User: The target is a CdiI immunity protein domain-containing protein from Stenotrophomonas.

Target sequence: MRPYNIAVSALESFYSTEIGDWPGMIELFQEQLERTQAYREALRRELYESLHDPEFSWKSALWNEDFHVEEFDTEKDARSFVEKNVLPLVERALTKPRT

Starting minibinder: SKGEEKEAEKIFAEIAKIADSLTIHELYEVAKKAVESLGKKFGINPRPIKELVNNLKVLKDVGMDKKDFVKAALKLFLLILRKQ

Folding the sequences together gives this model.
């Protein structure tokens, strides 16, 4: 099992360029976050840990022979993408009341 | 196509009927086979199907409620199908 499998799998499942419908995929991601506390807690933990792990490369995880989200020039830019586009959705789901 | 969507909905409805009698691991295996078989039958790009299966594996590992699991699998599959 690869390091930070939950976090990497979320990017592969919901942010992949292979499908090309980010609004629809993001809606499903938000539903998954809302419905499963264990998932959103584990995802938040892995996102935080991976973003602070100097030995983990989001640059390689987002663009490799198996997976294409986006190719970044630097590790800083790749981490910024995750911080700006993924982490806020997870943080919002943790604070959102269920209806 | 609408026929393909209806077939997928029927298959996942049958899975939902037996979900309570399965462990989450067994349910994952049934859903994985269904998604892979339908993807192949409908000529869907294997790449998003692999990504869907990886997501289902995560949901199995975190212990998602079985009824929610089946709904998530169907919804994601239908979105992929509609975009092919």
């Amino acid at each position: 099992m690869r390091p930070y499998n939950i976090a990497v799998s979320a990017l592969e499942s919901f942010y992949s360029t292979e499908i090309g419908d980010w609004p629809g995929m993001i809606e499903l991601f938000q539903e998954q976050l809302e419905r499963t506390q264990a998932y959103r807690e584990a995802l938040r933990r892995e996102l935080y840990e991976s973003l602070h792990d100097p030995e983990f490369s989001w640059k390689s995880a987002l663009w490799n022979e198996d997976f294409h989200v986006e190719e970044f020039d630097t590790e800083k830019d790749a981490r910024s993408f995750v911080e700006k586009n993924v982490l806020p959705l997870v943080e919002r789901a943790l604070t959102k009341p269920r209806t | 196509s609408k026929g393909e969507e209806k077939e997928a909905e029927k298959i996942f409805a049958e899975i939902a009927k037996i979900a309570d009698s399965l462990t989450i691991h067994e349910l994952y295996e049934v859903a994985k086979k269904a998604v892979e078989s339908l993807g192949k039958k409908f000529g869907i790009n294997p790449r998003p199907i692999k990504e869907l299966v990886n997501n289902l594996k995560v949901l199995k590992d975190v212990g998602m409620d079985k009824k929610d699991f089946v709904k998530a699998a169907l919804k994601l599959f239908l979105l992929i199908l509609r975009k092919q």

Advisor: Every structure and effect described here is computed rather than measured, with outcomes resting on a prediction model's score for the interface.

User: The first trial is A72I, where binder Ala72 in helix 4 has no stable contact. What happens?

Advisor: It is expected to enhance affinity greatly and becomes the template, the design on which later replacements are made. Ile72 lies against target Glu31, Gln32 and Arg35, probably filling space that alanine leaves empty. Binder Asn45 and Arg47 also gain hydrogen bonds to target loops.

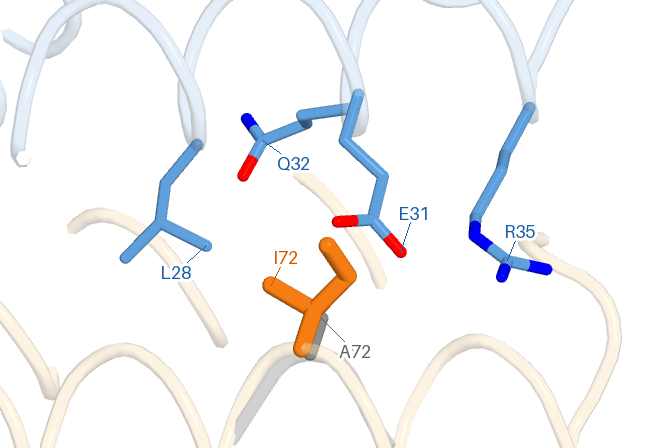
A72I, with the old side chain gray, the new one orange, and target Leu28, Glu31, Gln32 and Arg35 blue. Dashes in these pictures mark polar contacts in a single prediction; only those that persist from model to model count as bonds in the text.

User: What about L76H with K83S? Leu76 touches target Phe14, Met25 and Leu28, and Lys83 touches target Ile19 and Asp21.

Advisor: The calculation strongly disfavors the pair and gives no reliable pose. Lost nonpolar packing at either position could be responsible.

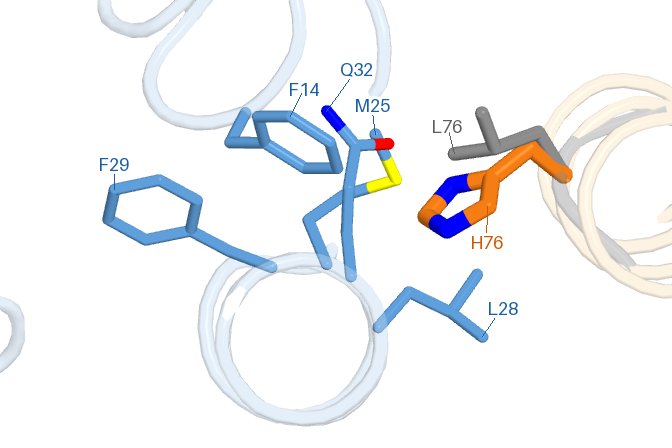
L76H overlaid on the template's pose, near target Phe14, Met25 and Leu28.

User: And N54M with I80F? Asn54 grazes target Arg2 and Phe67, while Ile80 rests on target Ile19.

Advisor: This variant is far inferior by the score. Its placement is uncertain, so no contacts explain the result.

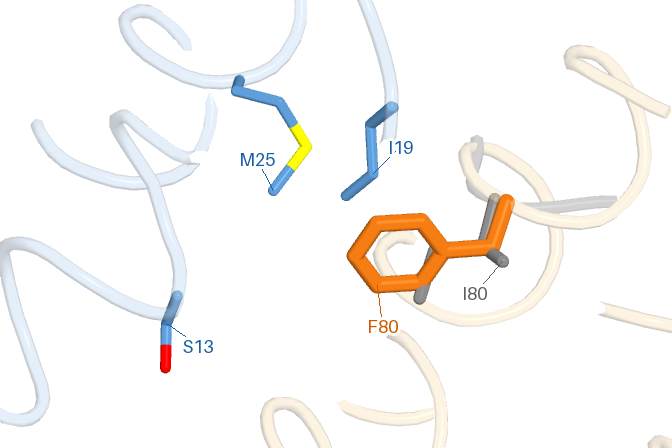
I80F overlaid on the template's pose, near target Ser13, Ile19 and Met25.

User: Val62, in binder helix 3, sits against target Ala38 and Tyr39. How does V62S fare?

Advisor: It is expected to reduce affinity. The binder adopts another pose, with Ser62 hydrogen-bonding to target Gln32 and Thr36. Those bonds apparently cannot replace valine's nonpolar fit.

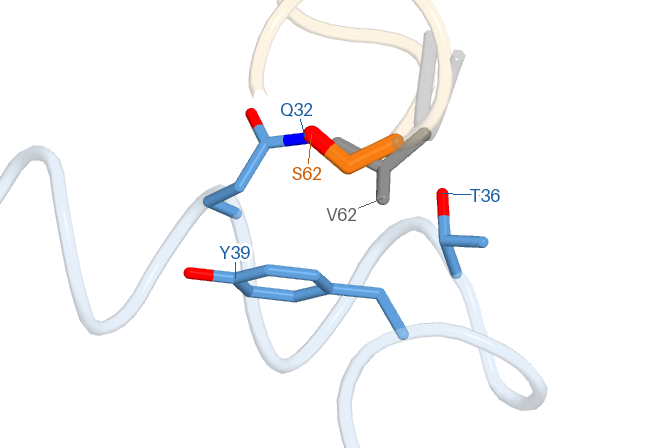
V62S near target Gln32, Thr36 and Tyr39, with the old binder overlaid on the new pose.

User: What does L76H do alone, at the leucine touching target Phe14, Met25 and Leu28?

Advisor: It is strongly disfavored, and no dependable pose emerges. In this template, polar histidine seems a poor substitute on that hydrophobic patch.

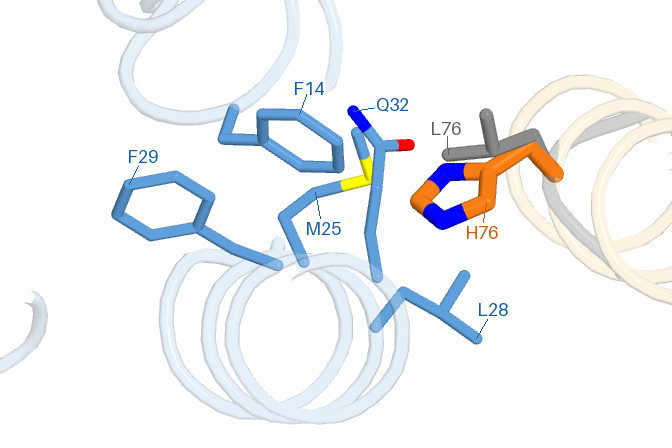
L76H overlaid on the template's pose, beside target Phe14, Met25 and Leu28.

User: Next is N55T with M64T. Asn55 touches target Ser13 and Phe14 and hydrogen-bonds to target Gln32; binder loop residue Met64 touches target Arg35.

Advisor: Predicted affinity falls sharply, and the pose is unresolved. Threonine may be too short for asparagine's hydrogen bond, though neither replacement is tested alone.

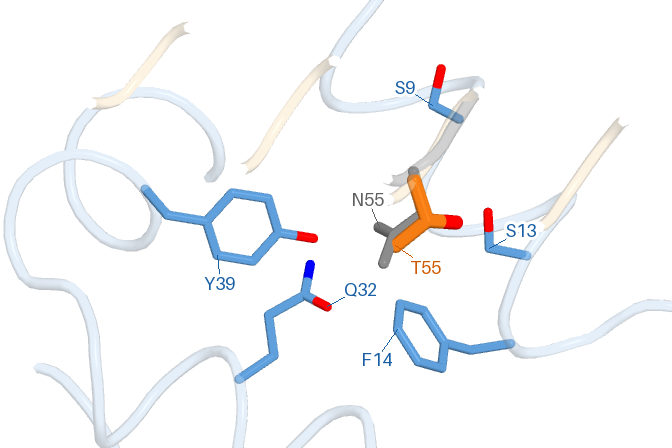
N55T overlaid on the template's pose, near target Ser13, Phe14 and Gln32.

User: What if V62W replaces the valine beside target Ala38 and Tyr39?

Advisor: The result is far inferior by the score. Trp62 additionally reaches target Ile6 and Ala42, but the pose changes, suggesting that the ring is too bulky for the original fit.

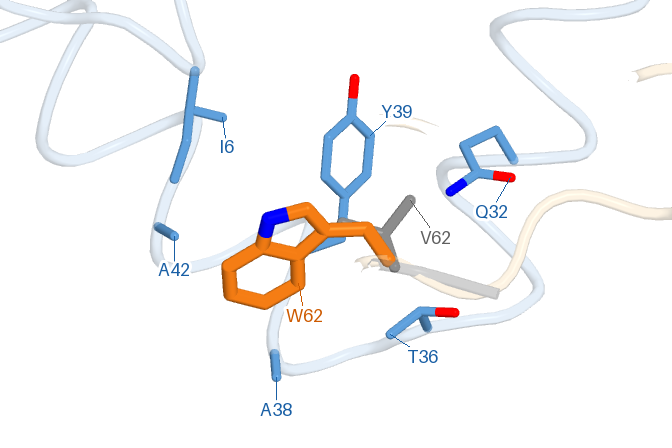
V62W near target Ile6, Ala38, Tyr39 and Ala42, with the old binder overlaid on the new pose.

User: And L59F with V62E? Leu59 lies against target Gln32 and Tyr39, next to that same valine.

Advisor: They are heavily disfavored, leaving the binder without a clear placement. A larger ring or a charge on this nonpolar surface could each be the cause.

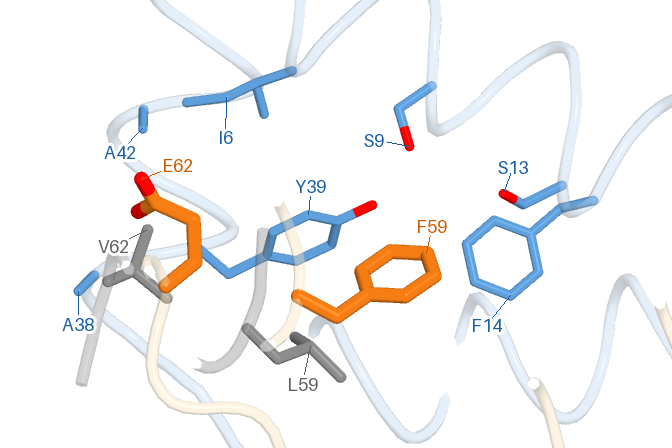
V62E and L59F, with target Ile6, Phe14, Ala38 and Tyr39.

User: How about K71N with L76H? Lys71 sits near the like charge of target Arg35, and Leu76 touches target Phe14, Met25 and Leu28.

Advisor: The pair is superior by the score and becomes the template. Asn71 has no stable contact, while His76 rests on target Met25 and Leu28. Since L76H alone is strongly disfavored, K71N makes the difference, probably by relieving repulsion from target Arg35.

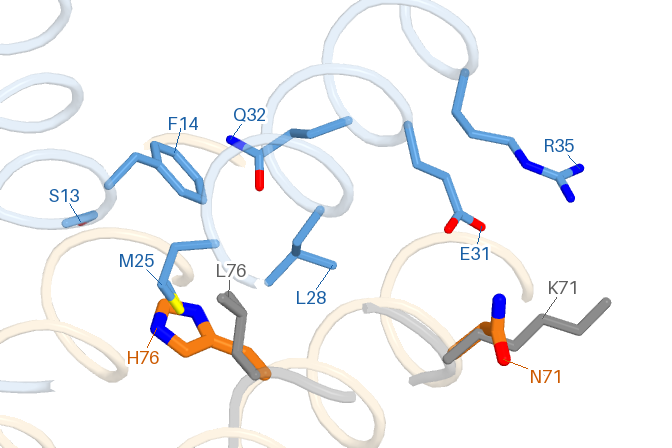
L76H and K71N, with target Met25, Leu28, Glu31 and Arg35.

User: What of V62I with L79Q? Val62 meets target Ala38 and Tyr39, and Leu79 covers target Gly24, Met25 and Leu28.

Advisor: They are expected to reduce affinity greatly, and the pose is unreliable. Glutamine may suit the hydrophobic patch poorly, or isoleucine may crowd its site.

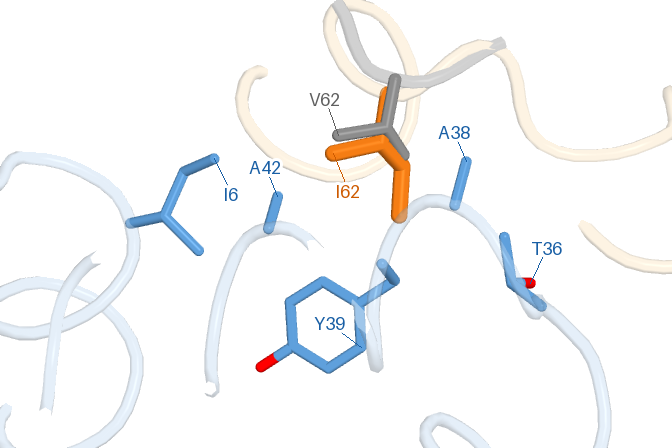
V62I overlaid on the template's pose, near target Ala38 and Tyr39.

User: Does D65E matter? Binder Asp65 lies in a loop with no lasting target contact.

Advisor: The score is essentially unchanged, so the template stays. Binder Asn71 gains a hydrogen bond to target Glu31, but Glu65 keeps the same charge and finds no partner, which may explain the tie.

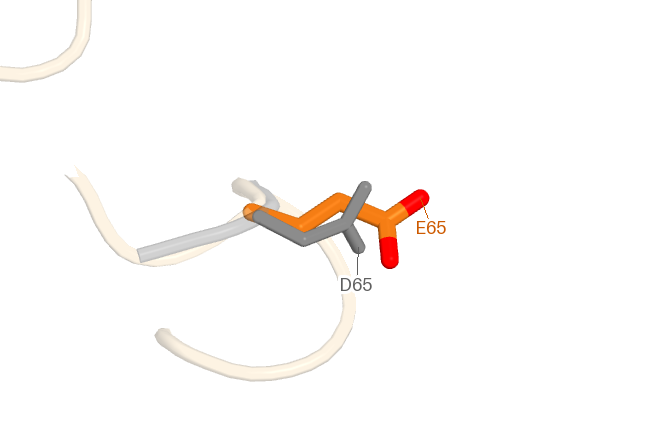
D65E, with no target residue close enough to draw.

User: Then R47E with D68E? Arg47 touches target Glu18 and hydrogen-bonds to the backbone of target Asp66; Asp68 forms a salt bridge with target Arg35.

Advisor: The calculation strongly disfavors them and yields no trustworthy pose. The acidic target loops plausibly repel Glu47, although the longer Glu68 may also contribute.

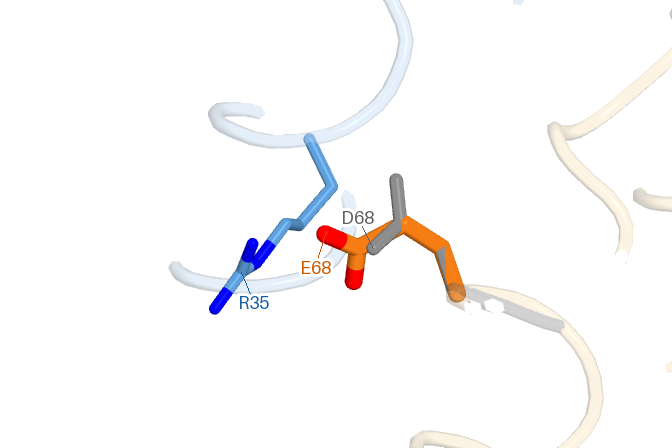
D68E overlaid on the template's pose, beside target Arg35.

User: How does L59F fare with K83H? Leu59 contacts target Gln32 and Tyr39, and Lys83 contacts target Ile19 and Asp21.

Advisor: This trial is far inferior by the score. His83 hydrogen-bonds to target Asp21 but leaves Ile19, and Phe59 loses target Tyr39. Either loss of packing might account for it.

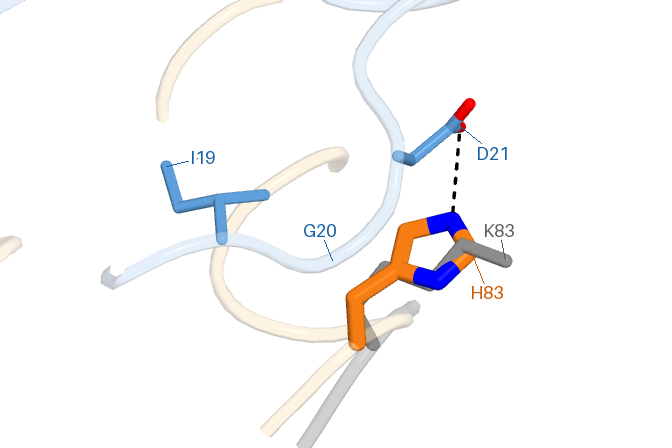
K83H, with target Ile19, Gly20 and Asp21.

User: And H76T with K83A? His76 touches target Met25 and Leu28, while Lys83 still meets target Ile19 and Asp21.

Advisor: Expected affinity is about the same, and the template is kept. Thr76 retains target Leu28, and Ala83 only brushes target Ile19, so neither larger side chain appears essential.

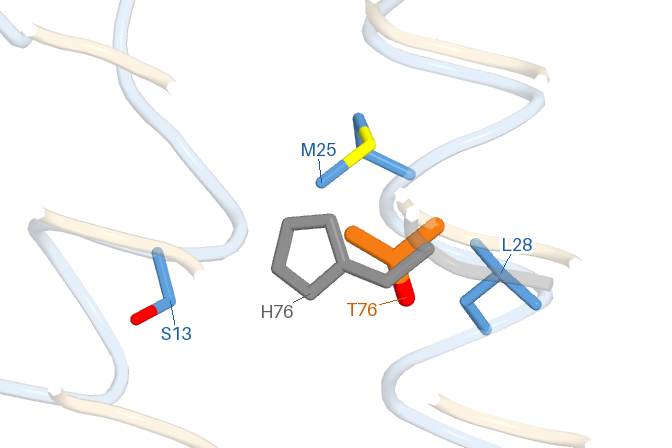
H76T, with target Ser13, Met25 and Leu28.

User: What about R47W with V58S? Arg47 engages target Glu18 and Asp66, and Val58 sits against target Ile6 and Tyr39.

Advisor: They are expected to reduce affinity markedly. Trp47 lies against target Glu18, Asp66 and Phe67 without arginine's hydrogen bond, while Ser58 hardly reaches valine's partners. Both losses may matter.

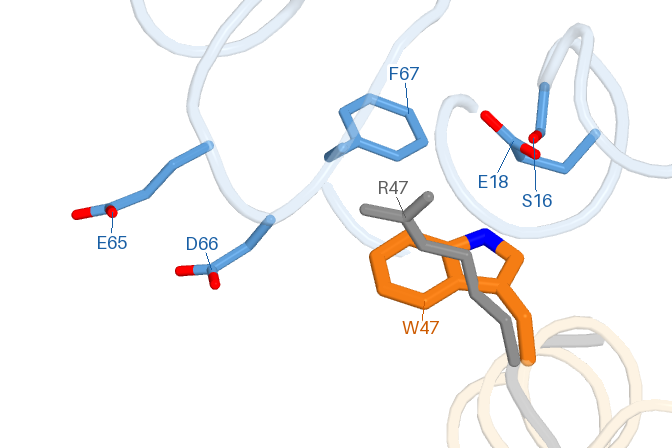
R47W, with target Glu18, Asp66 and Phe67.

User: Next come N45R, E51A and K83S. Binder loop residue Asn45 grazes target Glu18. Glu51 hydrogen-bonds to target Ser13 and Ser16 and touches target Phe67, and Lys83 contacts target Ile19 and Asp21.

Advisor: The calculation favors this set, which becomes the template. Arg45 hydrogen-bonds to the backbone of target Glu18, Ala51 touches target Glu12 and keeps the backbone bond to target Ser13, and Ser83 rests on target Ile19. Binder Lys50 gains a salt bridge with target Asp66. A more positive surface probably suits these acidic loops, but no single replacement can be credited.

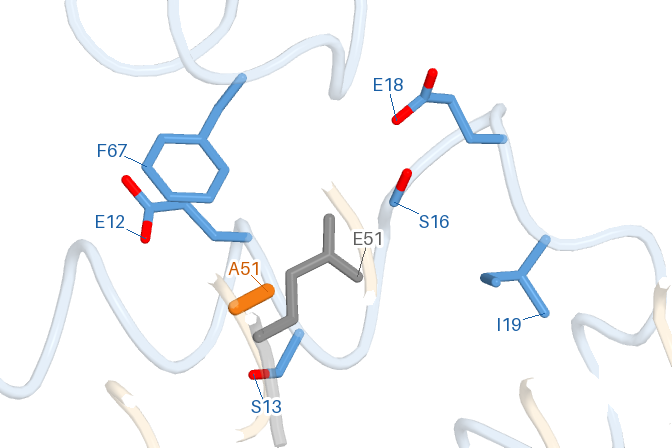
E51A, with target Glu12, Ser13, Ser16 and Phe67.

User: What happens with A51I, V58E and L59F? Ala51 meets target Glu12 and Ser13, Val58 target Ile6 and Tyr39, and Leu59 target Gln32 and Tyr39.

Advisor: The variant is far inferior by the score. Ile51 touches target Ser13 and Glu18, and Glu58 hydrogen-bonds to target Asn5. Neither Glu58 nor Phe59 holds target Tyr39, and binder Lys50 loses its salt bridge, losses that likely outweigh the new contacts.

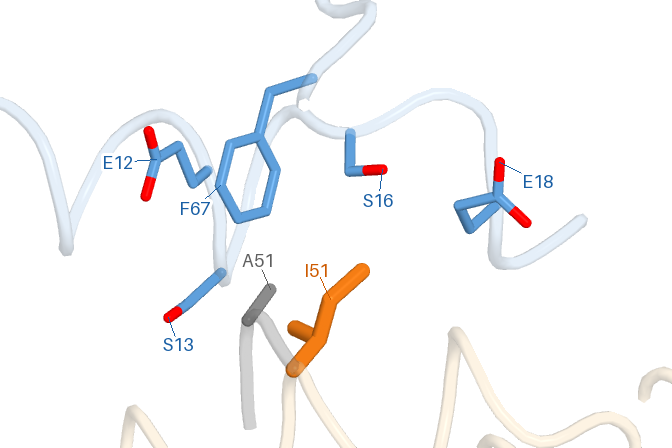
A51I, with target Glu12, Ser13 and Glu18.

User: And L52V, where binder Leu52 only skims target Ser13?

Advisor: The calculation has no clear preference, so the template stands. Val52 makes no stable contact, suggesting that this position contributes little to the interface.

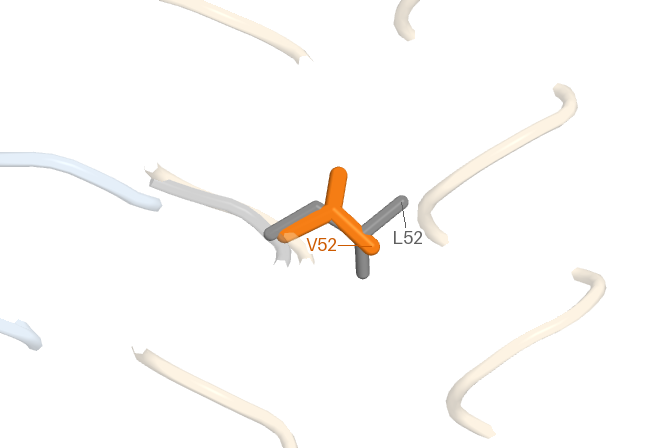
L52V, with no target residue near enough to show.

User: What about R47G, D68P and K75R? Arg47 engages target Glu18, Glu65, Asp66 and His68. Asp68 and Lys75 form salt bridges with target Arg35 and Glu31, respectively.

Advisor: Predicted affinity is about level, and the template is retained. Gly47 barely reaches the target, Pro68 touches target Arg35, and Arg75 touches target Leu28. The salt bridges at all three positions disappear, so the contacts do not explain the tie.

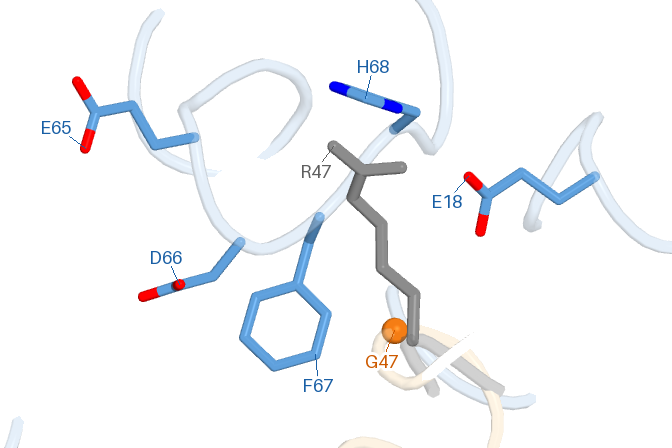
R47G, with target Glu18, Glu65, Asp66 and His68.

User: Which design ranks highest, and what does this target want from a binder?

Advisor: The best carries N45R, E51A, K71N, A72I, L76H and K83S. It is far superior to the start by the score, with a confidently predicted interface.

Its sequence: SKGEEKEAEKIFAEIAKIADSLTIHELYEVAKKAVESLGKKFGIRPRPIKALVNNLKVLKDVGMDKKDFVNIALKHFLLILRSQ

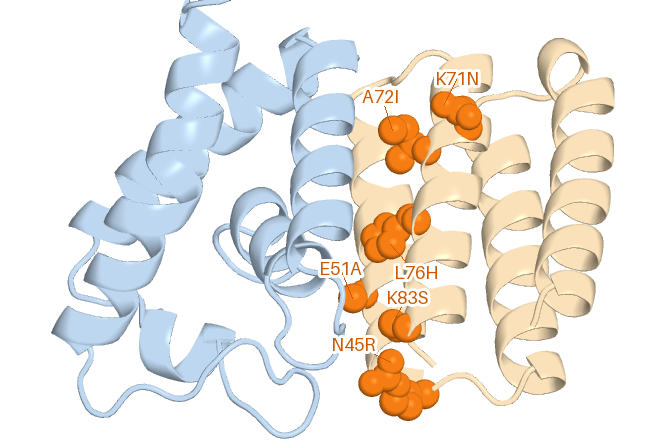
The whole complex, with the target pale blue, the binder pale orange, and side chains that differ from the start as orange spheres.

The predictions favor moderately sized nonpolar side chains on binder helix 3, with Val58, Leu59 and Val62 gathered around target Tyr39, and Asn55 nearby bonding to target Gln32. On helix 4, they favor Ile72 against target Leu28, Glu31 and Gln32, the clearest single gain, with Leu79 covering target Met25 and Leu28. Neutral Asn71 is preferred to lysine near target Arg35, and with it, position 76 accepts histidine or threonine. Facing the acidic target loops, the favored combination is Arg45, Arg47, Lys50 and a small Ala51, although not every salt bridge appears necessary.

The calculation disfavors both serine and tryptophan at binder position 62. It also disfavors every variant carrying Phe59, a polar residue at 58 or 79, or Glu47, though these appear only alongside other replacements.